The target is a tectonin domain-containing protein from Streptomycetaceae.

Target sequence: MIMDGYSTSPPTTGQSRTFYSPVPGSLADIGAAADGTVWGVNASGKIYRYAGDQNDKNHWSEIPDNLSRIAAGSRTNVWGVNSGGNIYSFSGFDTRASSPWNQITGSLADIGAAADGTVWGVNAAGNIYCYTGDRQD

Starting minibinder sequence: LIEETKKAIKGRSPSEQIAILYEVLDKLENEIFPLLLELKGLPKDSKKAKSIRRTIDRKAAPHRELMAMLEKAKAAQ

Modelled complex:
Amino acid sequence: MIMDGYSTSPPTTGQSRTFYSPVPGSLADIGAAADGTVWGVNASGKIYRYAGDQNDKNHWSEIPDNLSRIAAGSRTNVWGVNSGGNIYSFSGFDTRASSPWNQITGSLADIGAAADGTVWGVNAAGNIYCYTGDRQD
Amino acid sequence: LIEETKKAIKGRSPSEQIAILYEVLDKLENEIFPLLLELKGLPKDSKKAKSIRRTIDRKAAPHRELMAMLEKAKAAQ
Repeated sequence: MIMDGYSTSPPTTGQSRTFYSPVPGSLADIGAAADGTVWGVNASGKIYRYAGDQNDKNHWSEIPDNLSRIAAGSRTNVWGVNSGGNIYSFSGFDTRASSPWNQITGSLADIGAAADGTVWGVNAAGNIYCYTGDRQD
Repeated sequence: LIEETKKAIKGRSPSEQIAILYEVLDKLENEIFPLLLELKGLPKDSKKAKSIRRTIDRKAAPHRELMAMLEKAKAAQ
């Protein structure tokens, strides 16, 4: 009786079967936009924007504050929620502001953002919302 | 930085100008955000916190001007 315990080695010359290139880091959520913008959050809630140079040890640039989910529609349309469900829109660097994030009224569990500035969200109960303005009173 | 950026975008299409301006803004912001993170870990009135804030302020002026150039290029698109 012949045990069929050997296996054919995969072709070593055919490494083209790999469709992804690894990038350093470890993230729990990630968003990628058509303009090449990539943002992520790790399991500790730290926020990162991809810095773009694979030959540089600084592949990711840490952004202040903490989030649990991130959405990137474009370089200028980036949103997230923290573990408490608080909603933030990235406003960028401004010396007059205490944070590069602007808090938006409401509570969401996840967000989607598009390049045209549209933003959609779902809350913990599964209710669906579309953002209709930059600020609500 | 500003004069060099103006020279680099002169005569280019709006879409090319926008791409160049994003690259320059990203590099400048990659210098600023680590400073903001370090600042949050320091006593507000410490000597080091004051020094970091002065460095941030020096970078903030060109950042504002680059953003204005970006908005102009977007409007021309």

Every structure here is computed, and every statement about binding is inferred from those models, not measured.

## Design 1: Y22→F and D26→E

With Y22→F and D26→E in the binder's second helix, predicted affinity is essentially unchanged. Y22 rests against the target's R75, whereas phenylalanine lies against target D35. D26 forms a salt bridge with R75, but the longer glutamate only grazes it. In the third helix, binder D57 gains a hydrogen bond to target T95, while A60 leaves target F93. Gains and losses may cancel, and the starting design remains the reference.

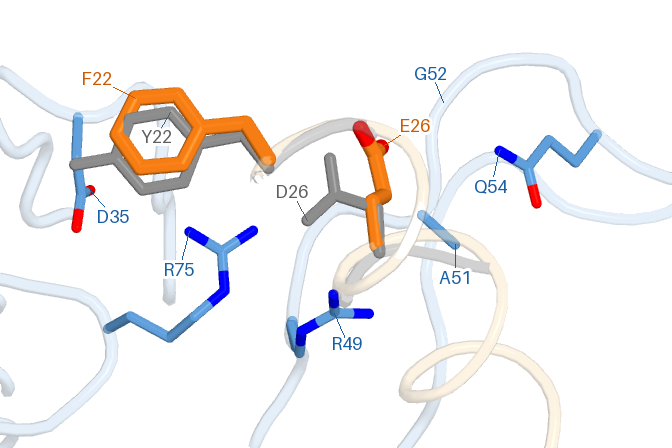
Y22→F and D26→E near target D35, R49 and R75, with the old binder laid onto the new pose, old side chains gray, new ones orange and target residues blue. In every panel, a dashed line is a polar contact in that particular model; only those that persist from model to model count as bonds in the text.

## Design 2: E29→D

Predicted affinity falls with E29→D. The binder's glutamate forms salt bridges with both R49, on a target strand, and R75, in a target loop. Aspartate has the same charge but is one methylene shorter, and it pairs only with R49. Reach therefore seems to matter as well as charge. The mutation is dropped.

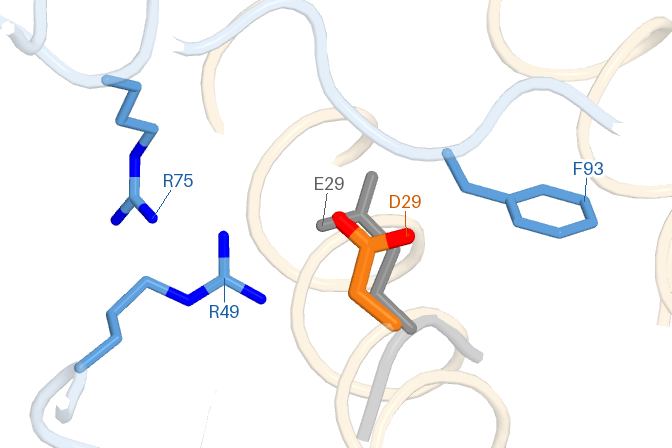
E29→D beside target R49, R75 and F93.

## Design 3: F33→E

F33→E makes the design far inferior by the score. In the reference, this second-helix ring sits among the target's I63, P64, F90, F93 and P100, a strongly hydrophobic group. With glutamate, the model cannot place the binder reliably. A carboxylate would be costly to bury here and could not replace the ring's broad nonpolar surface, which probably explains the loss. F33 stays.

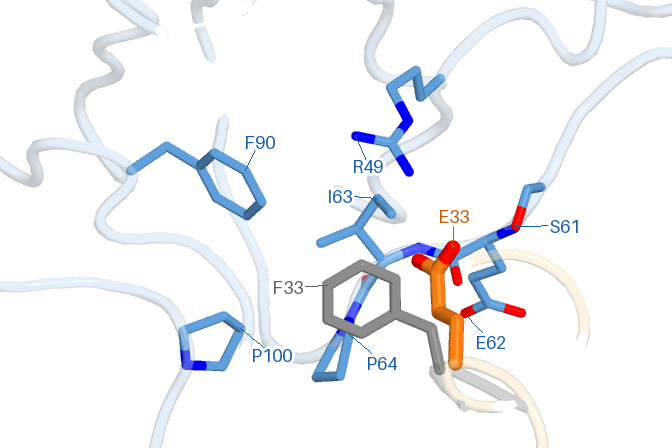
F33→E near target I63, P64, F90 and P100, with the variant laid onto the earlier pose.

## Design 4: A60→Y

A60→Y, in the third helix, scores about level with the reference. Alanine touches target F93 and T95, and tyrosine keeps only F93. Elsewhere, binder E29 meets F93, and binder K74 forms a hydrogen bond with target T76. There is evidently room for a large ring, but it brings no net benefit and is not kept.

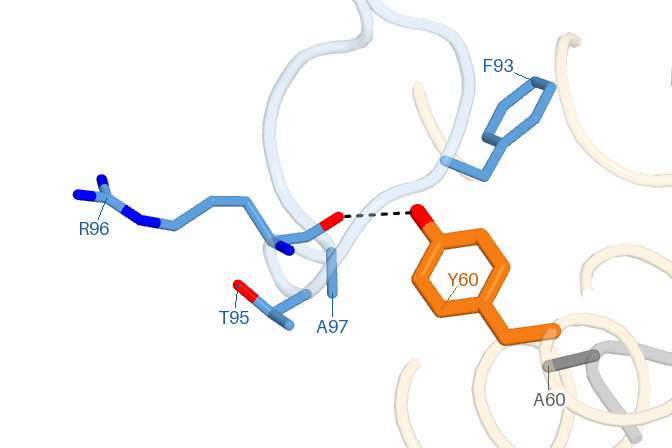
A60→Y beside target F93, T95, R96 and A97.

## Design 5: A60→T

With A60→T, predicted affinity falls sharply. Alanine's contacts with the target's F93 and T95 disappear, and threonine makes no consistent contact of its own. Size alone is an unlikely cause, since tyrosine is tolerated. Threonine branches close to the backbone and suits helices poorly, so it may disturb the local geometry, though the contacts do not establish this. Alanine is retained.

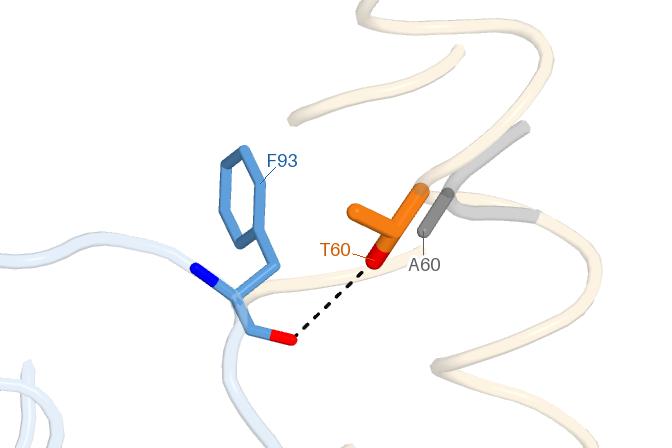
A60→T near target F93, with the old binder laid onto the new pose.

## Design 6: E29→G

The design carrying E29→G is far inferior by the score. Glycine has no side chain to pair with target R49 or R75, and the binder's position becomes uncertain. Glycine also tends to destabilize helices. Together with the milder loss for aspartate, this suggests that pairing with one arginine helps and pairing with both helps more. The reference keeps E29.

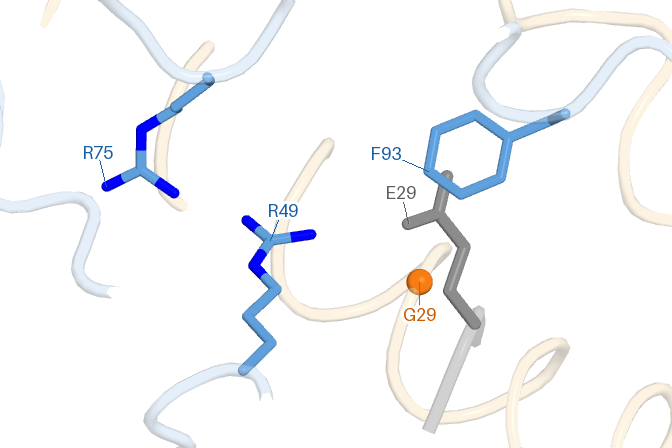
E29→G beside target R49, R75 and F93.

## Design 7: E29→D and F33→V

Combining E29→D with F33→V causes a large fall in predicted affinity. No dependable bound arrangement emerges, so the new contacts cannot be read. Aspartate alone costs less, which suggests that valine adds to the damage. Although hydrophobic, it is probably too small to span the target surface from I63 to F93 as phenylalanine does. Neither mutation is kept.

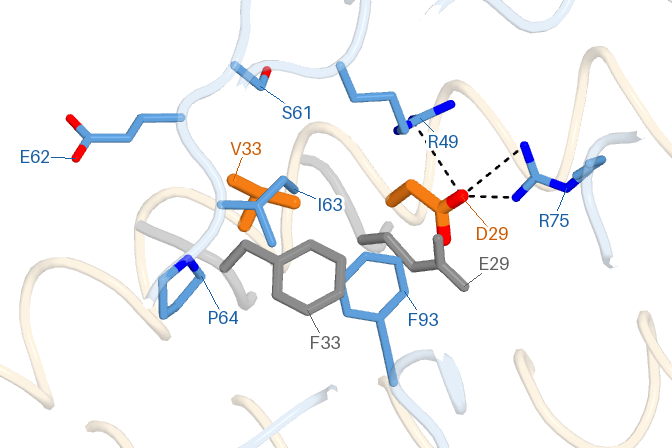
E29→D and F33→V near target R49, I63, P64, R75 and F93.

## Design 8: Y22→D and H63→Y

Predicted affinity rises with Y22→D and H63→Y. Where Y22 simply leans on target R75, aspartate forms a salt bridge with it. In the third helix, Y63 touches target F93 as histidine does, but offers a larger, less polar ring. Binder D57 also gains a hydrogen bond to target T95, and binder M67 meets target T76. Either mutation could account for the improvement, and both enter the new reference.

In this model, binder F33 lies among target W39, R49, I63, F90 and F93. Binder N30, initially hydrogen-bonded to target S61, now bonds to R49.

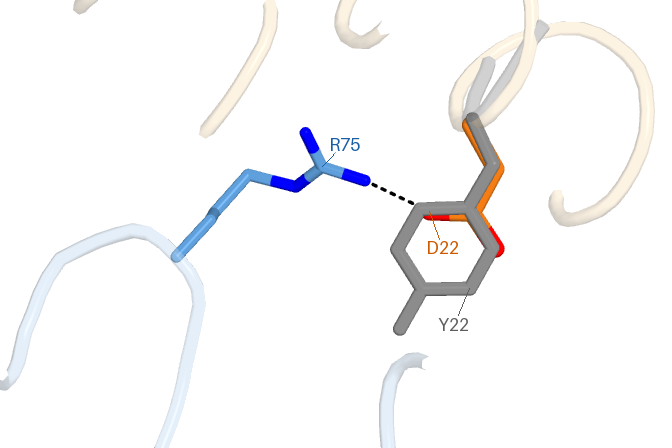
Y22→D beside target R75, with the old binder laid onto the new pose.

## Design 9: N30→Y

N30→Y makes little difference to predicted affinity. The binder's asparagine forms a hydrogen bond with target R49 and touches A51 and Q54. Tyrosine keeps the latter contacts and reaches on to target N55, forming a hydrogen bond there instead. This looks like an even exchange of polar partners, and the reference stands.

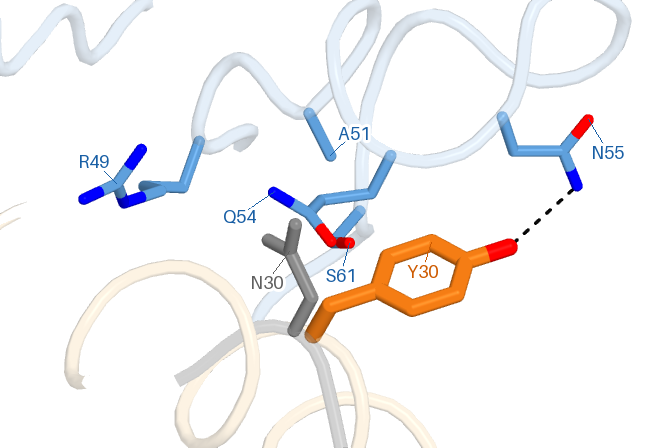
N30→Y among target R49, A51, Q54, N55 and S61.

## Design 10: N30→R and R53→A

The pair N30→R and R53→A is inferior by the score. R30 still touches target A51, but loses Q54 and the hydrogen bond to R49. It also brings a positive charge near that target arginine, which may be unfavorable. In the binder's third helix, A53 keeps the contact with target T95, though with a much smaller side chain. The two effects cannot be separated, and both mutations are discarded.

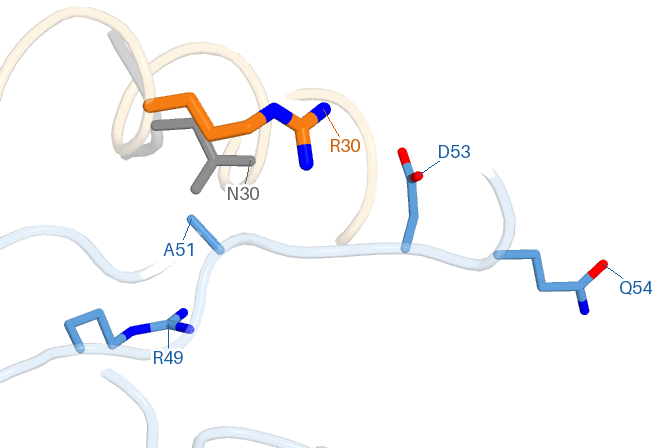
N30→R near target R49, A51, D53 and Q54.

## Design 11: F33→Q

Predicted affinity drops steeply with F33→Q. The ring's contacts with target W39, R49, I63, F90 and F93 give way to a complex that the model cannot settle. Glutamine is neutral, so the earlier loss with glutamate is unlikely to reflect charge alone. The missing aromatic surface is the likelier common cause, and F33 is retained.

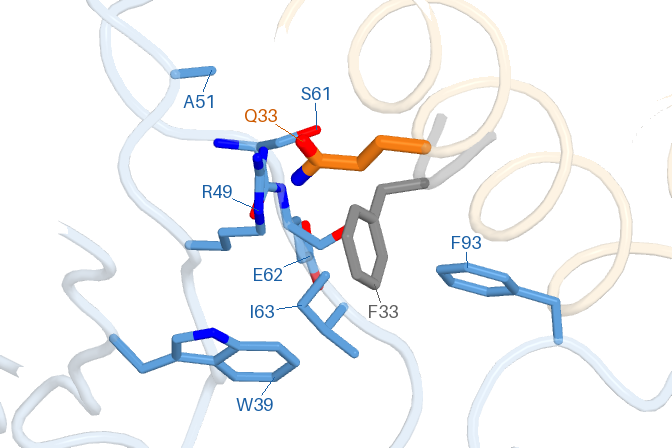
F33→Q near target W39, R49, I63 and F93, with the variant laid onto the earlier pose.

## Design 12: I56→E

By the score, I56→E is about equal to the reference. Both side chains touch target T95 from the binder's third helix. Binder L36 gains contact with target F90, but D57 loses its hydrogen bond to T95, and binder D22 comes near the like charge of target D35. Tolerance of a carboxylate suggests that position 56 is partly exposed to solvent. The mutation is not carried forward.

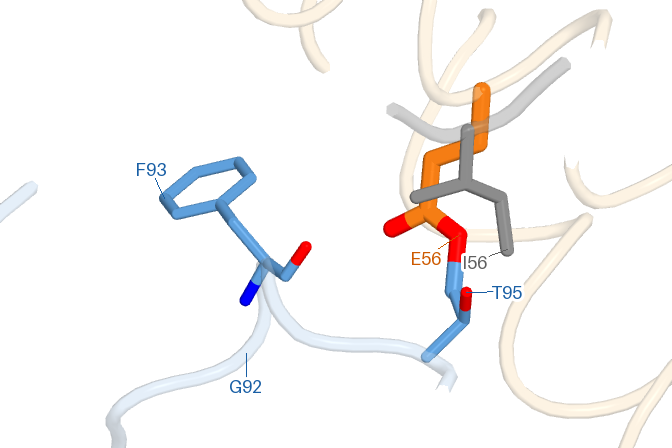
I56→E beside target G92, F93 and T95.

## Design 13: I32→M

I32→M proves superior by the score. Both residues lie against target F93, but methionine is unbranched and flexible, and may fit the ring's face more closely. One turn along the second helix, binder L36 gains contact with target F90. Meanwhile, binder N30 loses target Q54 and binder A60 loses F93. Better hydrophobic packing plausibly outweighs these losses, and this design becomes the reference.

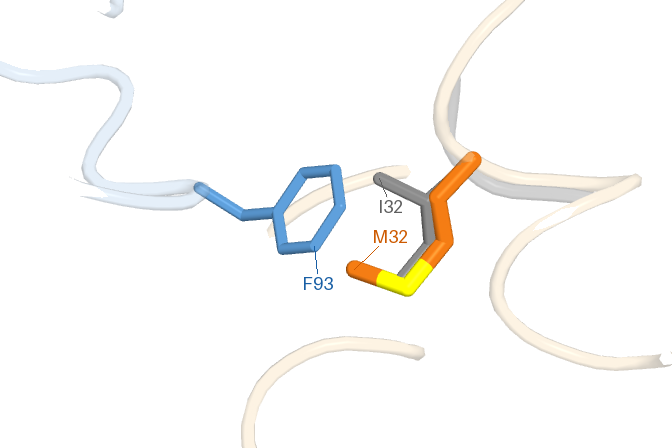
I32→M against target F93.

## Design 14: D22→N and L37→Y

Together, D22→N and L37→Y raise predicted affinity. Asparagine replaces the salt bridge to target R75 with hydrogen bonds, including one through the backbone, so a charge at position 22 appears dispensable. Y37 keeps leucine's contacts with target E62 and P64, adds I63 and forms a hydrogen bond with E62. Tyrosine suits such a mixed surface, offering a ring to the nonpolar groups and a hydroxyl to the polar ones. Binder L36 also reaches target P100. Neither mutation can take sole credit, and both pass into the new reference.

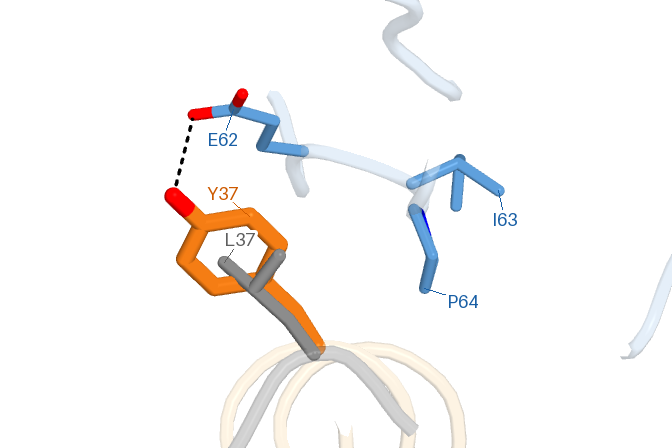
L37→Y beside target E62, I63 and P64.

## Design 15: F33→Q

In the updated reference, F33→Q lowers predicted affinity greatly. This time the complex can be modelled: glutamine touches target I63 and F93 and forms hydrogen bonds with R49 and the backbone of S61. However, phenylalanine's contacts with W39 and F90 are gone. Binder Y37 also loses its hydrogen bond to target E62, and binder R53 and I56 leave target T95. The new polar bonds apparently cannot make up for the lost packing, so F33 stays.

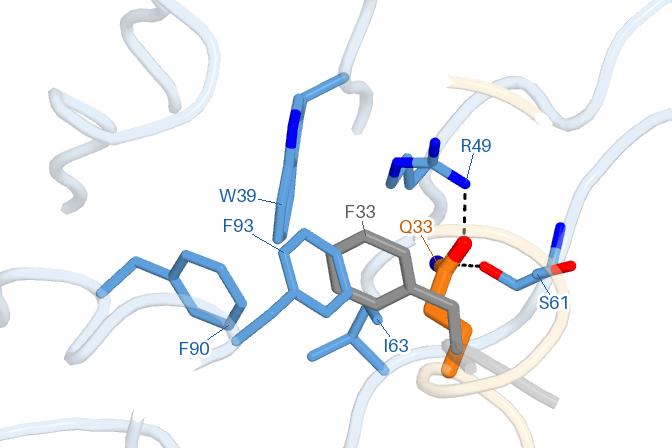
F33→Q among target W39, R49, S61, I63, F90 and F93.

## Design 16: L36→F and Y37→Q

With L36→F and Y37→Q, the design is far inferior by the score. L36 fits among target P64, F90, F93 and P100. The larger phenylalanine loses F90 and extends toward S98 and S99. Q37 keeps a hydrogen bond to target E62 but loses I63. Farther away, binder N30 parts from target A51, while binder D26 gains a salt bridge with target R49. These changes hint at a shifted helix, although this design cannot show which mutation is responsible. Both are rejected.

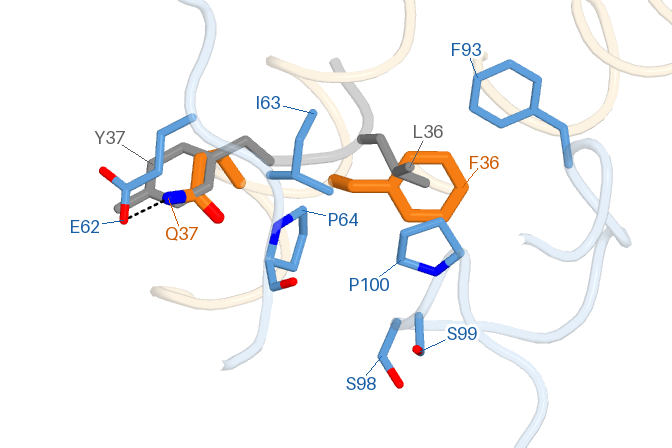
L36→F and Y37→Q near target E62, I63, P64, F93 and P100.

## Design 17: D26→E and M32→E

A large fall in predicted affinity follows D26→E and M32→E. As in design 1, glutamate at position 26 loses the salt bridge to target R75 and only brushes the nearby arginines. E32 still touches target F93, but sets a charge against a hydrophobic ring. Since D26→E is tolerated in that earlier pair, M32→E is the stronger suspect, though it is not tested alone. The reference is unchanged.

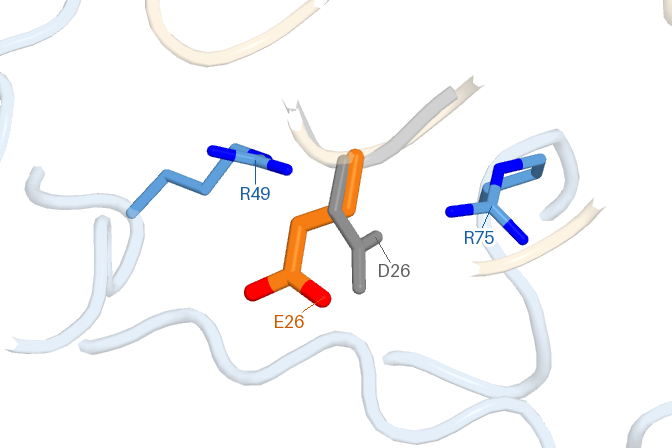
D26→E near target R49 and R75.

## Design 18: Y37→Q

On its own, Y37→Q lowers predicted affinity. Glutamine still touches target E62, but loses tyrosine's hydrogen bond to it and the contacts with I63 and P64. The ring probably both covers these loop residues and positions the hydroxyl. The fall is smaller than in design 16, suggesting that L36→F adds a penalty there. Y37 is kept.

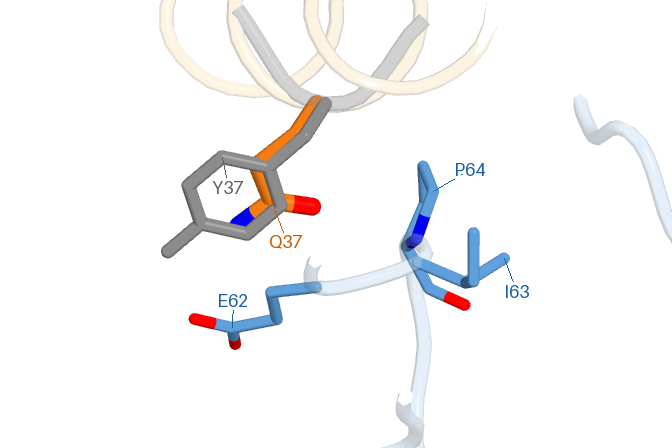
Y37→Q beside target E62, I63 and P64.

## The resulting design

The best design overall is design 14, which differs from the start by Y22→N, I32→M, L37→Y and H63→Y. It is far superior to the starting design by the score, and its interface is predicted with confidence.

Final sequence: LIEETKKAIKGRSPSEQIAILNEVLDKLENEMFPLLYELKGLPKDSKKAKSIRRTIDRKAAPYRELMAMLEKAKAAQ

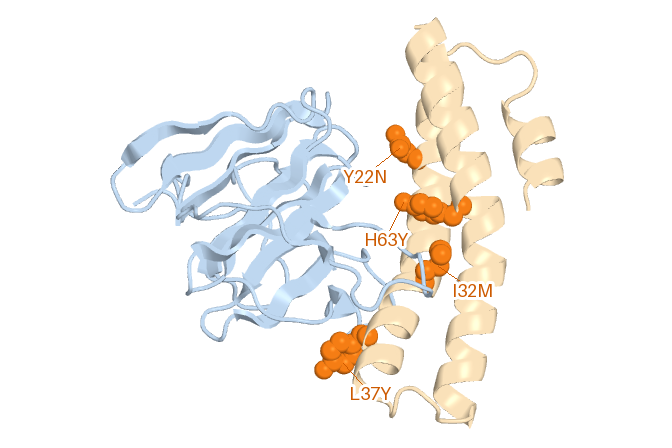
The whole final complex, with the target pale blue, the binder pale orange and side chains that differ from the start shown as orange spheres.

## What the target wants

The predictions favor a hydrophobic center on the binder's second helix. Position 33 needs a large nonpolar side chain such as phenylalanine to cover target W39, I63, F90 and F93. Beside it, they favor methionine at 32 against F93, leucine at 36 among P64, F90, F93 and P100, and tyrosine at 37 across E62, I63 and P64.

Next to this center, the target's arginines call for well-placed polar partners. Glutamate at binder position 29 reaches both R49 and R75. Binder D26 and N22 also engage R75, although neither is tested alone, and position 30 accepts asparagine or tyrosine. Binder K40 pairs with target D65 but is never varied.

The third helix adds support, with Y63 against target F93 and with R53, I56 and D57 around target T95. It tolerates glutamate at 56 and tyrosine at 60.

The predictions disfavor polar or charged replacements at 33, a shorter side chain at 29, glutamine at 37 and threonine at 60. With less certainty, because these appear only in pairs, they also argue against valine at 33, glutamate at 32, phenylalanine at 36, and arginine at 30 combined with alanine at 53.